# Side-chain changes in a minibinder against a DUF5615 protein

The starting design was a 78-residue minibinder, modelled with its fourth strand paired against a strand of the target, a DUF5615 domain-containing protein from Candidatus Pacearchaeota. Structures and outcomes alike were computed rather than measured, so every verdict on binding is a prediction.

Target sequence: MKFIADENIAVSVVRFLKERGHDVKDVKEESLFGSSDKKIFGIAQKENRIVLTHDKDFLGIVKNNQSDFEGIILIRCKNQSPKNAINSLEKIFEHKIIQKIKNSIFILSEDEVTIIKK

Starting design: WFIYAGVSEDDMAQALLNYLEMYRRAEVRKLRARPLPGNRVRVYLELVRSDGVEATVDAIVNLVDGKVEIQEITLKEN

The predicted pose of the binder on its target:
Amino acid sequence: MKFIADENIAVSVVRFLKERGHDVKDVKEESLFGSSDKKIFGIAQKENRIVLTHDKDFLGIVKNNQSDFEGIILIRCKNQSPKNAINSLEKIFEHKIIQKIKNSIFILSEDEVTIIKK
Amino acid sequence: WFIYAGVSEDDMAQALLNYLEMYRRAEVRKLRARPLPGNRVRVYLELVRSDGVEATVDAIVNLVDGKVEIQEITLKEN
Repeated sequence: MKFIADENIAVSVVRFLKERGHDVKDVKEESLFGSSDKKIFGIAQKENRIVLTHDKDFLGIVKNNQSDFEGIILIRCKNQSPKNAINSLEKIFEHKIIQKIKNSIFILSEDEVTIIKK
Repeated sequence: WFIYAGVSEDDMAQALLNYLEMYRRAEVRKLRARPLPGNRVRVYLELVRSDGVEATVDAIVNLVDGKVEIQEITLKEN
């Protein structure tokens, strides 16, 4: 799968995804550092990337946008450790439900997933 | 129990279980449904899978032409 990771996504999470063969664009490693959520979402749409973020403000961007998007994964663990983020991603990738990510928001926490469909 | 827009609570529950796939044949131990504005229903389920995994589902569905469309679904496994 193709991702764009927001600046608040830990390097170890990006590495986890890359080691599993995913194409990850990391905002921290690009000239994109400090970019607005709107700009990151625009790049994601243009490049067919799922947005990976801790920032709930992406929910508002989707609400105001009528265009198709690949999806958003919003990680909202109580303890925002990289280990918890990796565990949540690993669990959802093992579920067939991840195949429903297009035009959807997946909100991941330690013990639950919420799916909001456009 | 209540039927809303030609769709029963059991139909709504089965649509949610089918969507989750791994829970398709789970036992429904508890079902609550409450109508919301705009032809929507909030559905709460307590489930047990055949392998013993217990879960809850909390969802909002749209009822459109007798069909269940999932707006939001939260799955929590115990």

Binder residues Q71, I73, L75 and E77 made backbone hydrogen bonds with target residues K117, I115, V113 and D111, respectively. Between them, E72, T74 and K76 lay against target side chains. Binder Y19, in the first helix, rested on the target's I97, K100 and K117, while loop residues E21 and M22 touched its K96 and H95.

Each mutant was built on, and compared with, the best design so far, called the reference. Throughout, residues numbered above 78 belong to the target and all others to the binder.

## 1. Position 11

Changing D to E at position 11 left the ranking about the same. Neither acid made steady contact with the target from this site in the first helix, and D11 was retained.

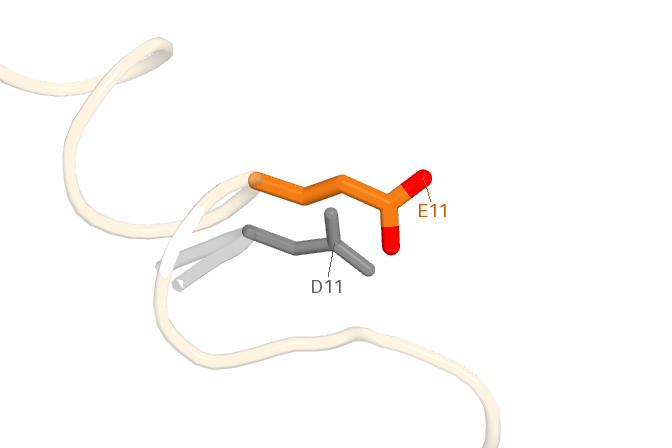
D to E at position 11, with no target residue near enough to draw; close-ups show old side chains in gray, new ones in orange and target residues in blue. The close-ups each come from a single predicted structure, whose polar contacts are dashed; a bond that most other predictions lack is treated as absent in the text.

## 2. Position 75

The mutant with L to M at position 75 scored level with the reference and was not kept. Methionine preserved both the backbone hydrogen bond and the packing with target V113, so one flexible hydrophobic side chain apparently substituted for the other.

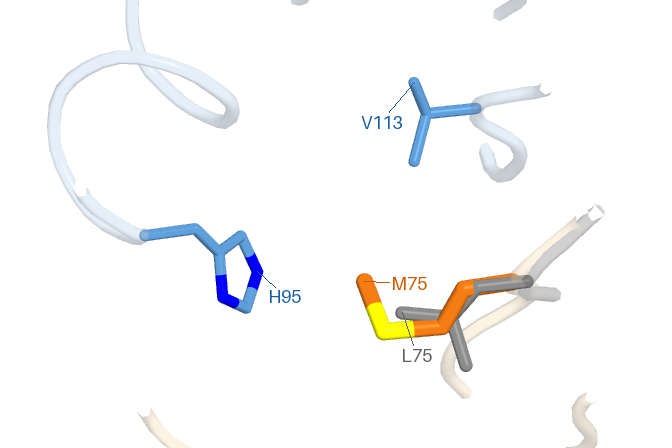
L to M at position 75, with target H95 and V113.

## 3. Position 73

With I to H at position 73, the design was predicted to bind far worse, and was discarded. Isoleucine had lain against target I115 within the strand pairing, whereas the mutant could not be placed reliably. A polar ring probably suited this hydrophobic neighbour poorly.

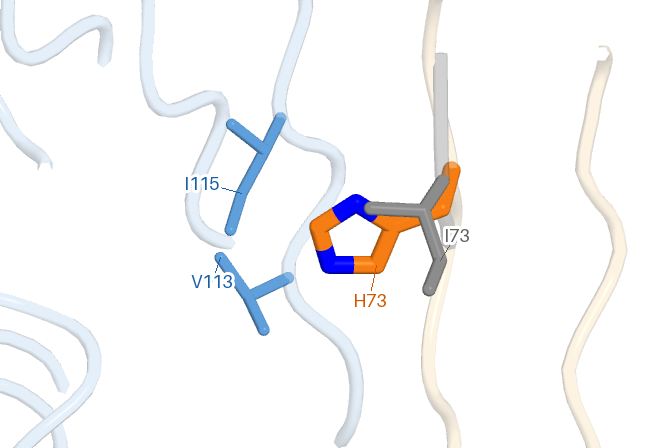
I to H at position 73, overlaid on the earlier pose, with target V113 and I115.

## 4. Positions 19 and 74

Y to W at position 19 and T to N at position 74 together ranked about the same as the reference, which stood. Tryptophan kept target K100 but exchanged I97 and K117 for I115. Asparagine stopped packing on T114, yet preserved the hydrogen bond to it and added another to E112. Gains and losses may have balanced.

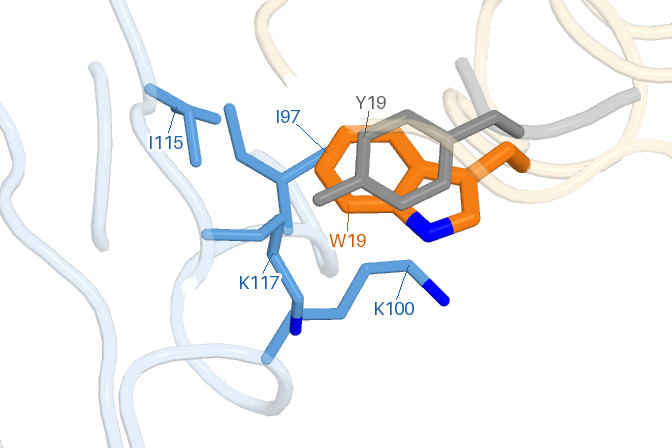
Y to W at position 19, with target I97, K100, I115 and K117.

## 5. Positions 70 and 71

The next mutant carried I to Q at position 70 and Q to L at position 71, and was expected to bind much as before. Residue 70 only grazed target K117 in either form, and residue 71 bonded to it through the backbone, which leucine could do equally well. I73 lost its packing on I115 with no evident net cost. Neither mutation was kept.

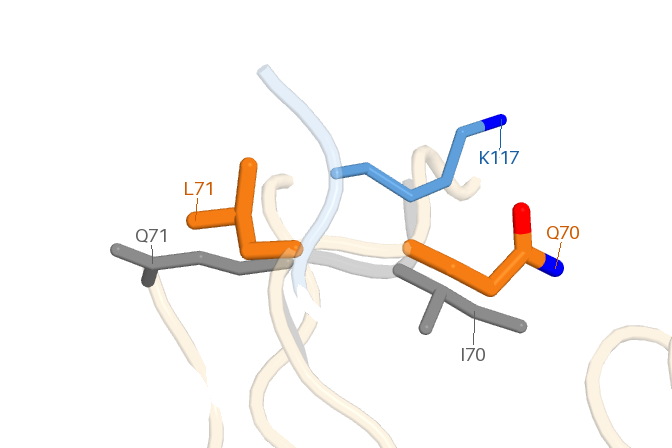
I to Q at position 70 and Q to L at position 71, with target K117.

## 6. Positions 19 and 75

Combining Y to F at position 19 with L to Y at position 75 gave a design that ranked better and became the reference. Phenylalanine retained target I97, K100 and K117 and added I115, a largely nonpolar setting that plausibly favoured a ring without a hydroxyl. Y75 maintained leucine's contacts with V113. Elsewhere, M22 slipped off H95 and T74 stopped packing on T114. The gain could not be assigned to either mutation alone.

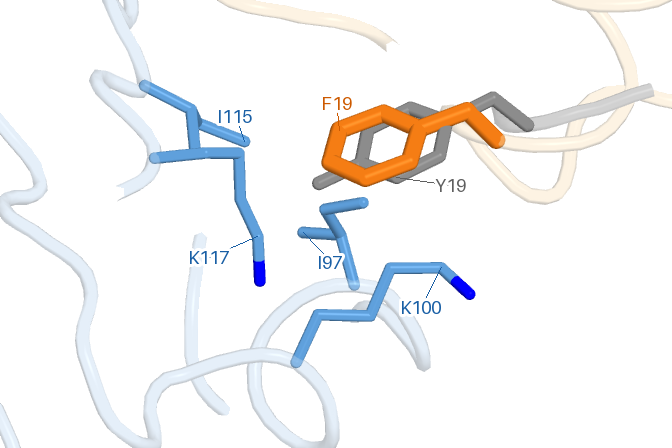
Y to F at position 19, with target I97, K100, I115 and K117.

## 7. Positions 2 and 76

F to Q at position 2, together with K to R at position 76, was predicted to improve binding, and both were carried forward. Loop residue 2 had no lasting target contact before or after. Arginine preserved a positive charge near an acidic stretch, although it touched only target E112, where lysine had also touched D111. These contacts did not explain the improvement.

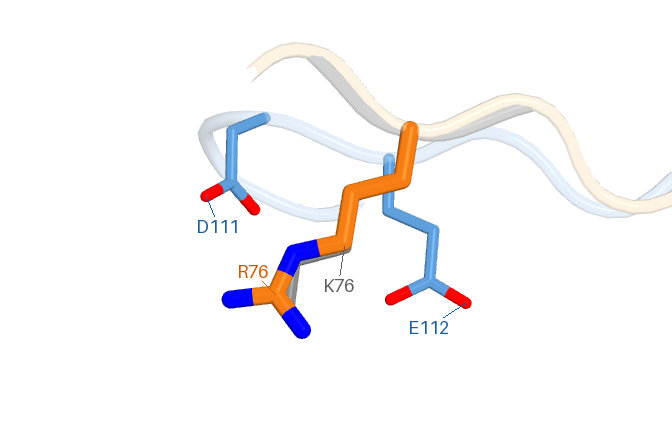
K to R at position 76, with target D111 and E112.

## 8. Positions 19 and 76

A mutant with F to M at position 19 and R to E at position 76 scored below the reference and was dropped. Methionine reached target K100 and I115 but not I97. Glutamate brought negative charge close to D111 and E112, and E77 lost its backbone bond to D111. M22 and T74 regained their packing, while E21 left K96. Charge repulsion and the missing ring were both plausible causes.

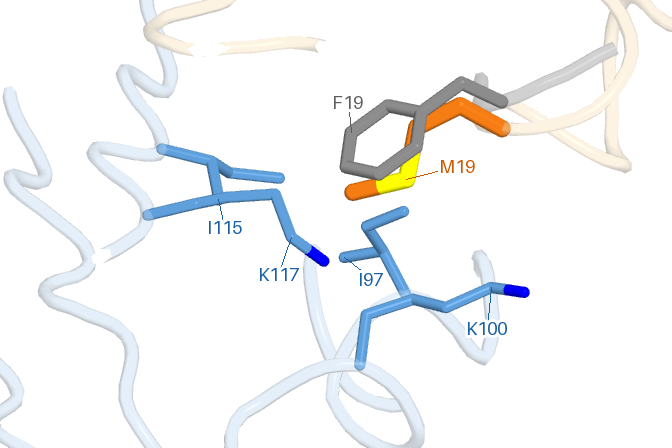
F to M at position 19, with target I97, K100, I115 and K117.

## 9. Position 77

The single mutation E to H at position 77 was expected to make a stronger binder, and was adopted. Histidine kept the backbone bond to target D111 and also packed against K91, H95 and D111. Y75 gained a hydrogen bond to H95, and M22 and T74 recovered their packing on H95 and T114, though E21 lost K96. Closer engagement around H95 probably contributed.

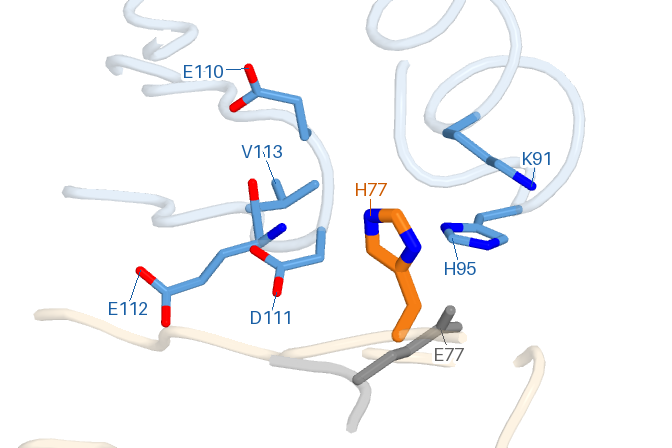
E to H at position 77, with target residues including K91, H95 and D111.

## 10. Positions 71 and 75

Introducing Q to W at position 71 and Y to I at position 75 produced a far worse ranking, so the reference remained. Both backbone bonds survived. However, isoleucine lost tyrosine's hydrogen bond to target H95 and its packing on H95 and V113, and H77 came away from K91 and H95. The shorter side chain at 75 was the likelier cause, although a cost from tryptophan could not be excluded.

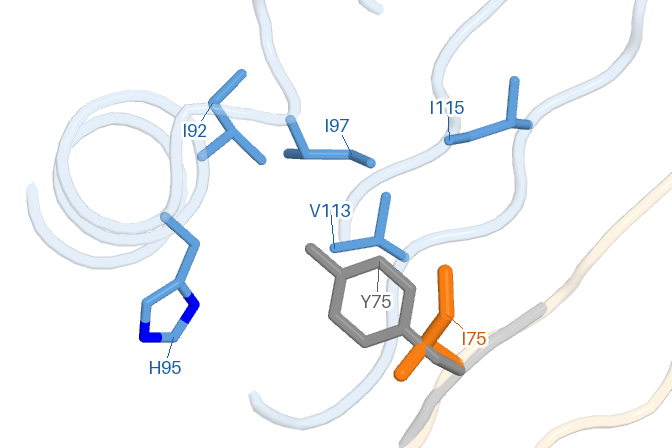
Y to I at position 75, with target residues including H95, I97 and V113.

## 11. Positions 1, 22 and 77

W to S at position 1, M to V at position 22 and H to E at position 77 jointly scored above the reference and replaced it. Residue 1 formed no stable target contact in either form, and valine touched target H95 as methionine had. The restored glutamate gave up K91 and D111, including the backbone bond, but packed against H95 and hydrogen-bonded to it. E21 also gained contact with K100.

No mutation was isolated. Since E77 had not reached H95 in the earlier designs, engaging that residue may have mattered more than the identity of residue 77.

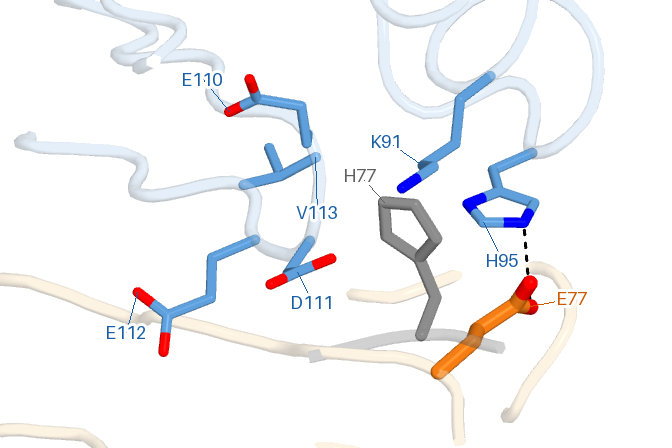
H to E at position 77, with target residues including K91, H95 and D111.

## 12. Positions 73 and 74

The pair I to W at position 73 and T to N at position 74 was expected to hurt binding severely, and was rejected. No dependable pose emerged to replace their contacts with target I115, E112 and T114. Because N74 had been tolerated in mutant 4, suspicion fell on tryptophan, which may have been too bulky beside I115.

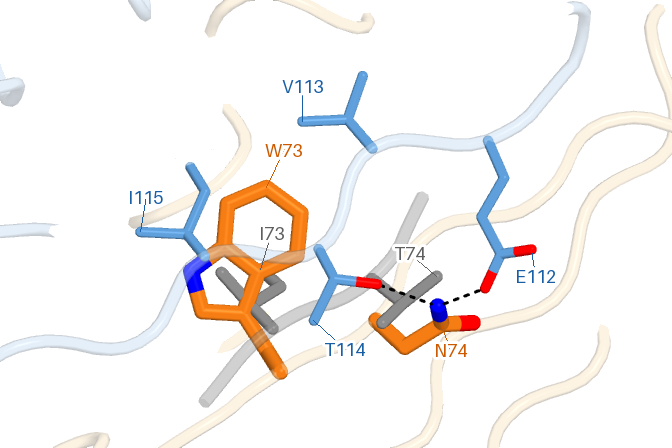
I to W at position 73 and T to N at position 74, with target E112, V113, T114 and I115.

## 13. Positions 20 and 76

With L to A at position 20 and R to P at position 76, the mutant ranked far worse and was set aside. Its placement on the target was uncertain. L20 had only brushed target H95 and I97, whereas R76 had lain against D111 and E112. Proline lacks a backbone NH and may have distorted the pairing strand, while shortening residue 20 could have loosened the binder's own packing.

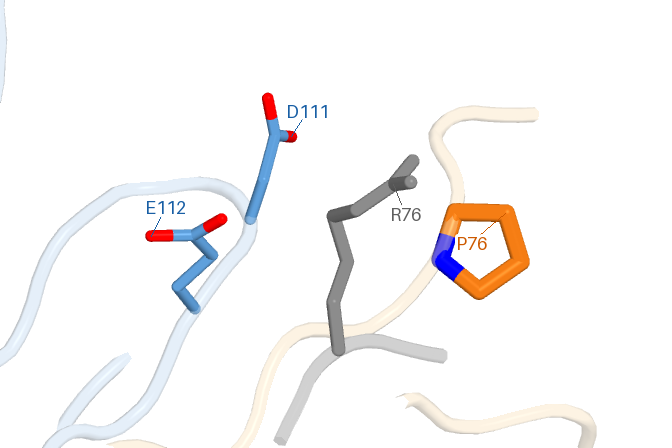
R to P at position 76, overlaid on the earlier pose, with target D111 and E112.

## 14. Positions 22, 73 and 74

V to N at position 22, I to V at position 73 and T to Y at position 74 gave a design predicted to bind far worse, and none was retained. Asparagine still touched target H95. Valine held the backbone bond to I115 but no longer packed on it, and tyrosine abandoned T114, keeping contact with E112 and hydrogen-bonding to it. Y75 and E77 both lost their hydrogen bonds to H95, although E21 regained K96. The damage probably reflected several losses together.

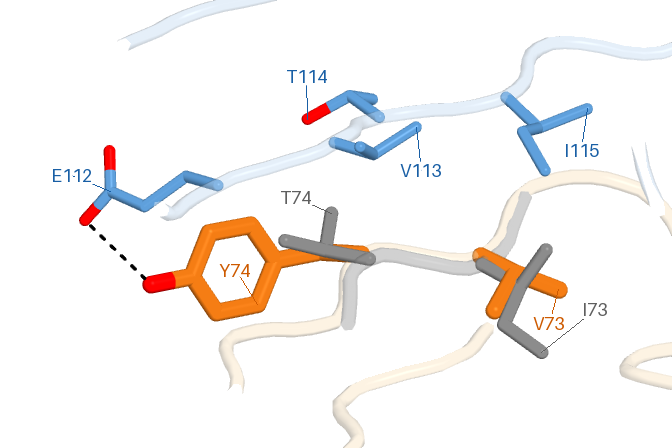
I to V at position 73 and T to Y at position 74, with target E112, V113, T114 and I115.

## 15. Position 72

Mutating E to R at position 72 was expected neither to help nor to hurt, and E72 stayed. Both side chains lay across target T114 and I116. Tolerance of the charge reversal suggested that their aliphatic stems mattered more than their tips.

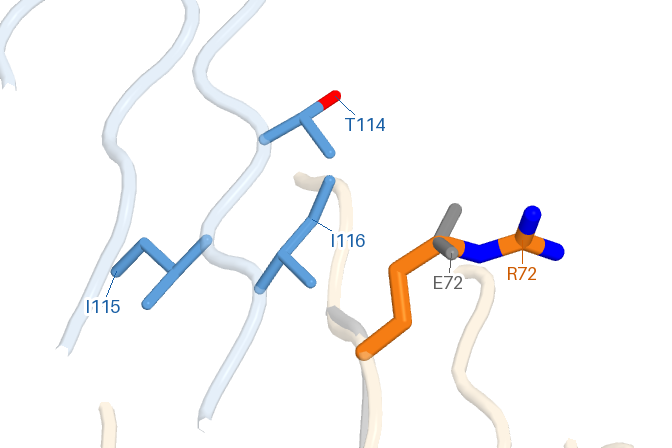
E to R at position 72, with target T114, I115 and I116.

## 16. Positions 72 and 75

The mutant bearing E to S at position 72 and Y to L at position 75 was expected to be a weaker binder and was not pursued. Serine touched target I116 but not T114. Leucine held V113 but lost all contact with H95. E77 also ceased packing on H95, regaining its backbone bond to D111, and F19 left I97. Either shortened side chain could have contributed.

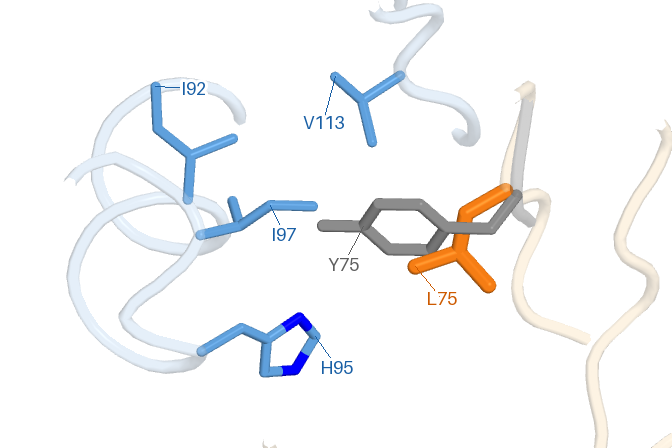
Y to L at position 75, with target I92, H95, I97 and V113.

## 17. Position 74

On its own, T to V at position 74 ranked worse, so threonine was retained. Valine has nearly the same shape and still packed against target E112 and T114, but without a hydroxyl it could not hydrogen-bond to T114. E72 also lost contact with T114. The hydrogen bond therefore appeared useful, consistent with the tolerance of asparagine, which had preserved it.

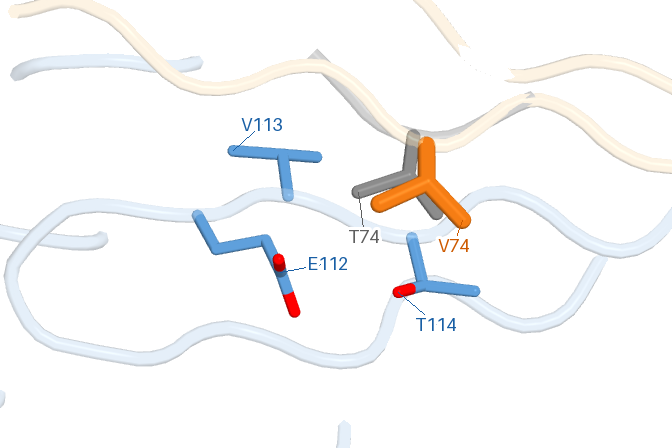
T to V at position 74, with target E112, V113 and T114.

## 18. Positions 19, 71 and 75

F to Y at position 19, Q to E at position 71 and Y to L at position 75 together scored below the reference, which was left unchanged. Y19 touched target K100 and I115 but not I97 or K117, while E71 preserved the backbone bond to K117. L75 again lacked contact with H95, and E77 recovered its backbone bond to D111. The result agreed with mutant 6 in favouring F19 and Y75 as a pair, without separating them.

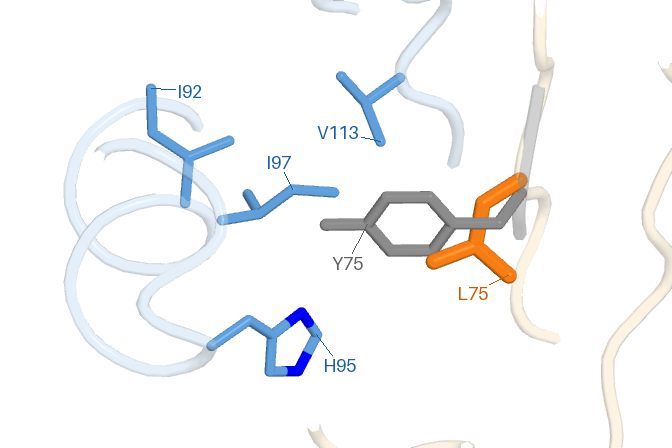
Y to L at position 75, with target I92, H95, I97 and V113.

## The final design and the preferences of the target

The best design overall was mutant 11, which ranked far better than the start and had a confidently predicted interface. It differed from the start by S1, Q2, F19, V22, Y75 and R76, with position 77 back at glutamate. In its final model, E21 also formed a salt bridge with target K100.

Final design: SQIYAGVSEDDMAQALLNFLEVYRRAEVRKLRARPLPGNRVRVYLELVRSDGVEATVDAIVNLVDGKVEIQEITYREN

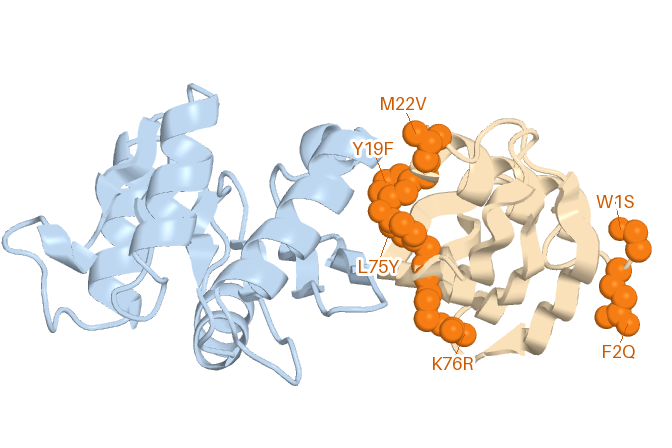
The final complex, with the target in pale blue, the binder in pale orange and side chains that differ from the start as orange spheres.

The predictions favoured an intact strand pairing through binder positions 71, 73 and 75. Along it, they preferred isoleucine at 73 against target I115, a small hydrogen-bonding side chain at 74 for T114, and tyrosine at 75 to span V113 and H95. A long side chain of either charge suited 72, and a basic one suited 76, beside D111 and E112. Away from the strand, they favoured phenylalanine at 19 against I97, K100, I115 and K117, along with further contact to H95 from 22 and from a polar residue at 77.

The clearest changes to avoid, each tested alone, were histidine at 73 and loss of the hydroxyl at 74. Combined mutants also argued against tryptophan or valine at 73, tyrosine at 74, an acid or proline at 76, and exchanging Y75 for an aliphatic residue that could not reach H95.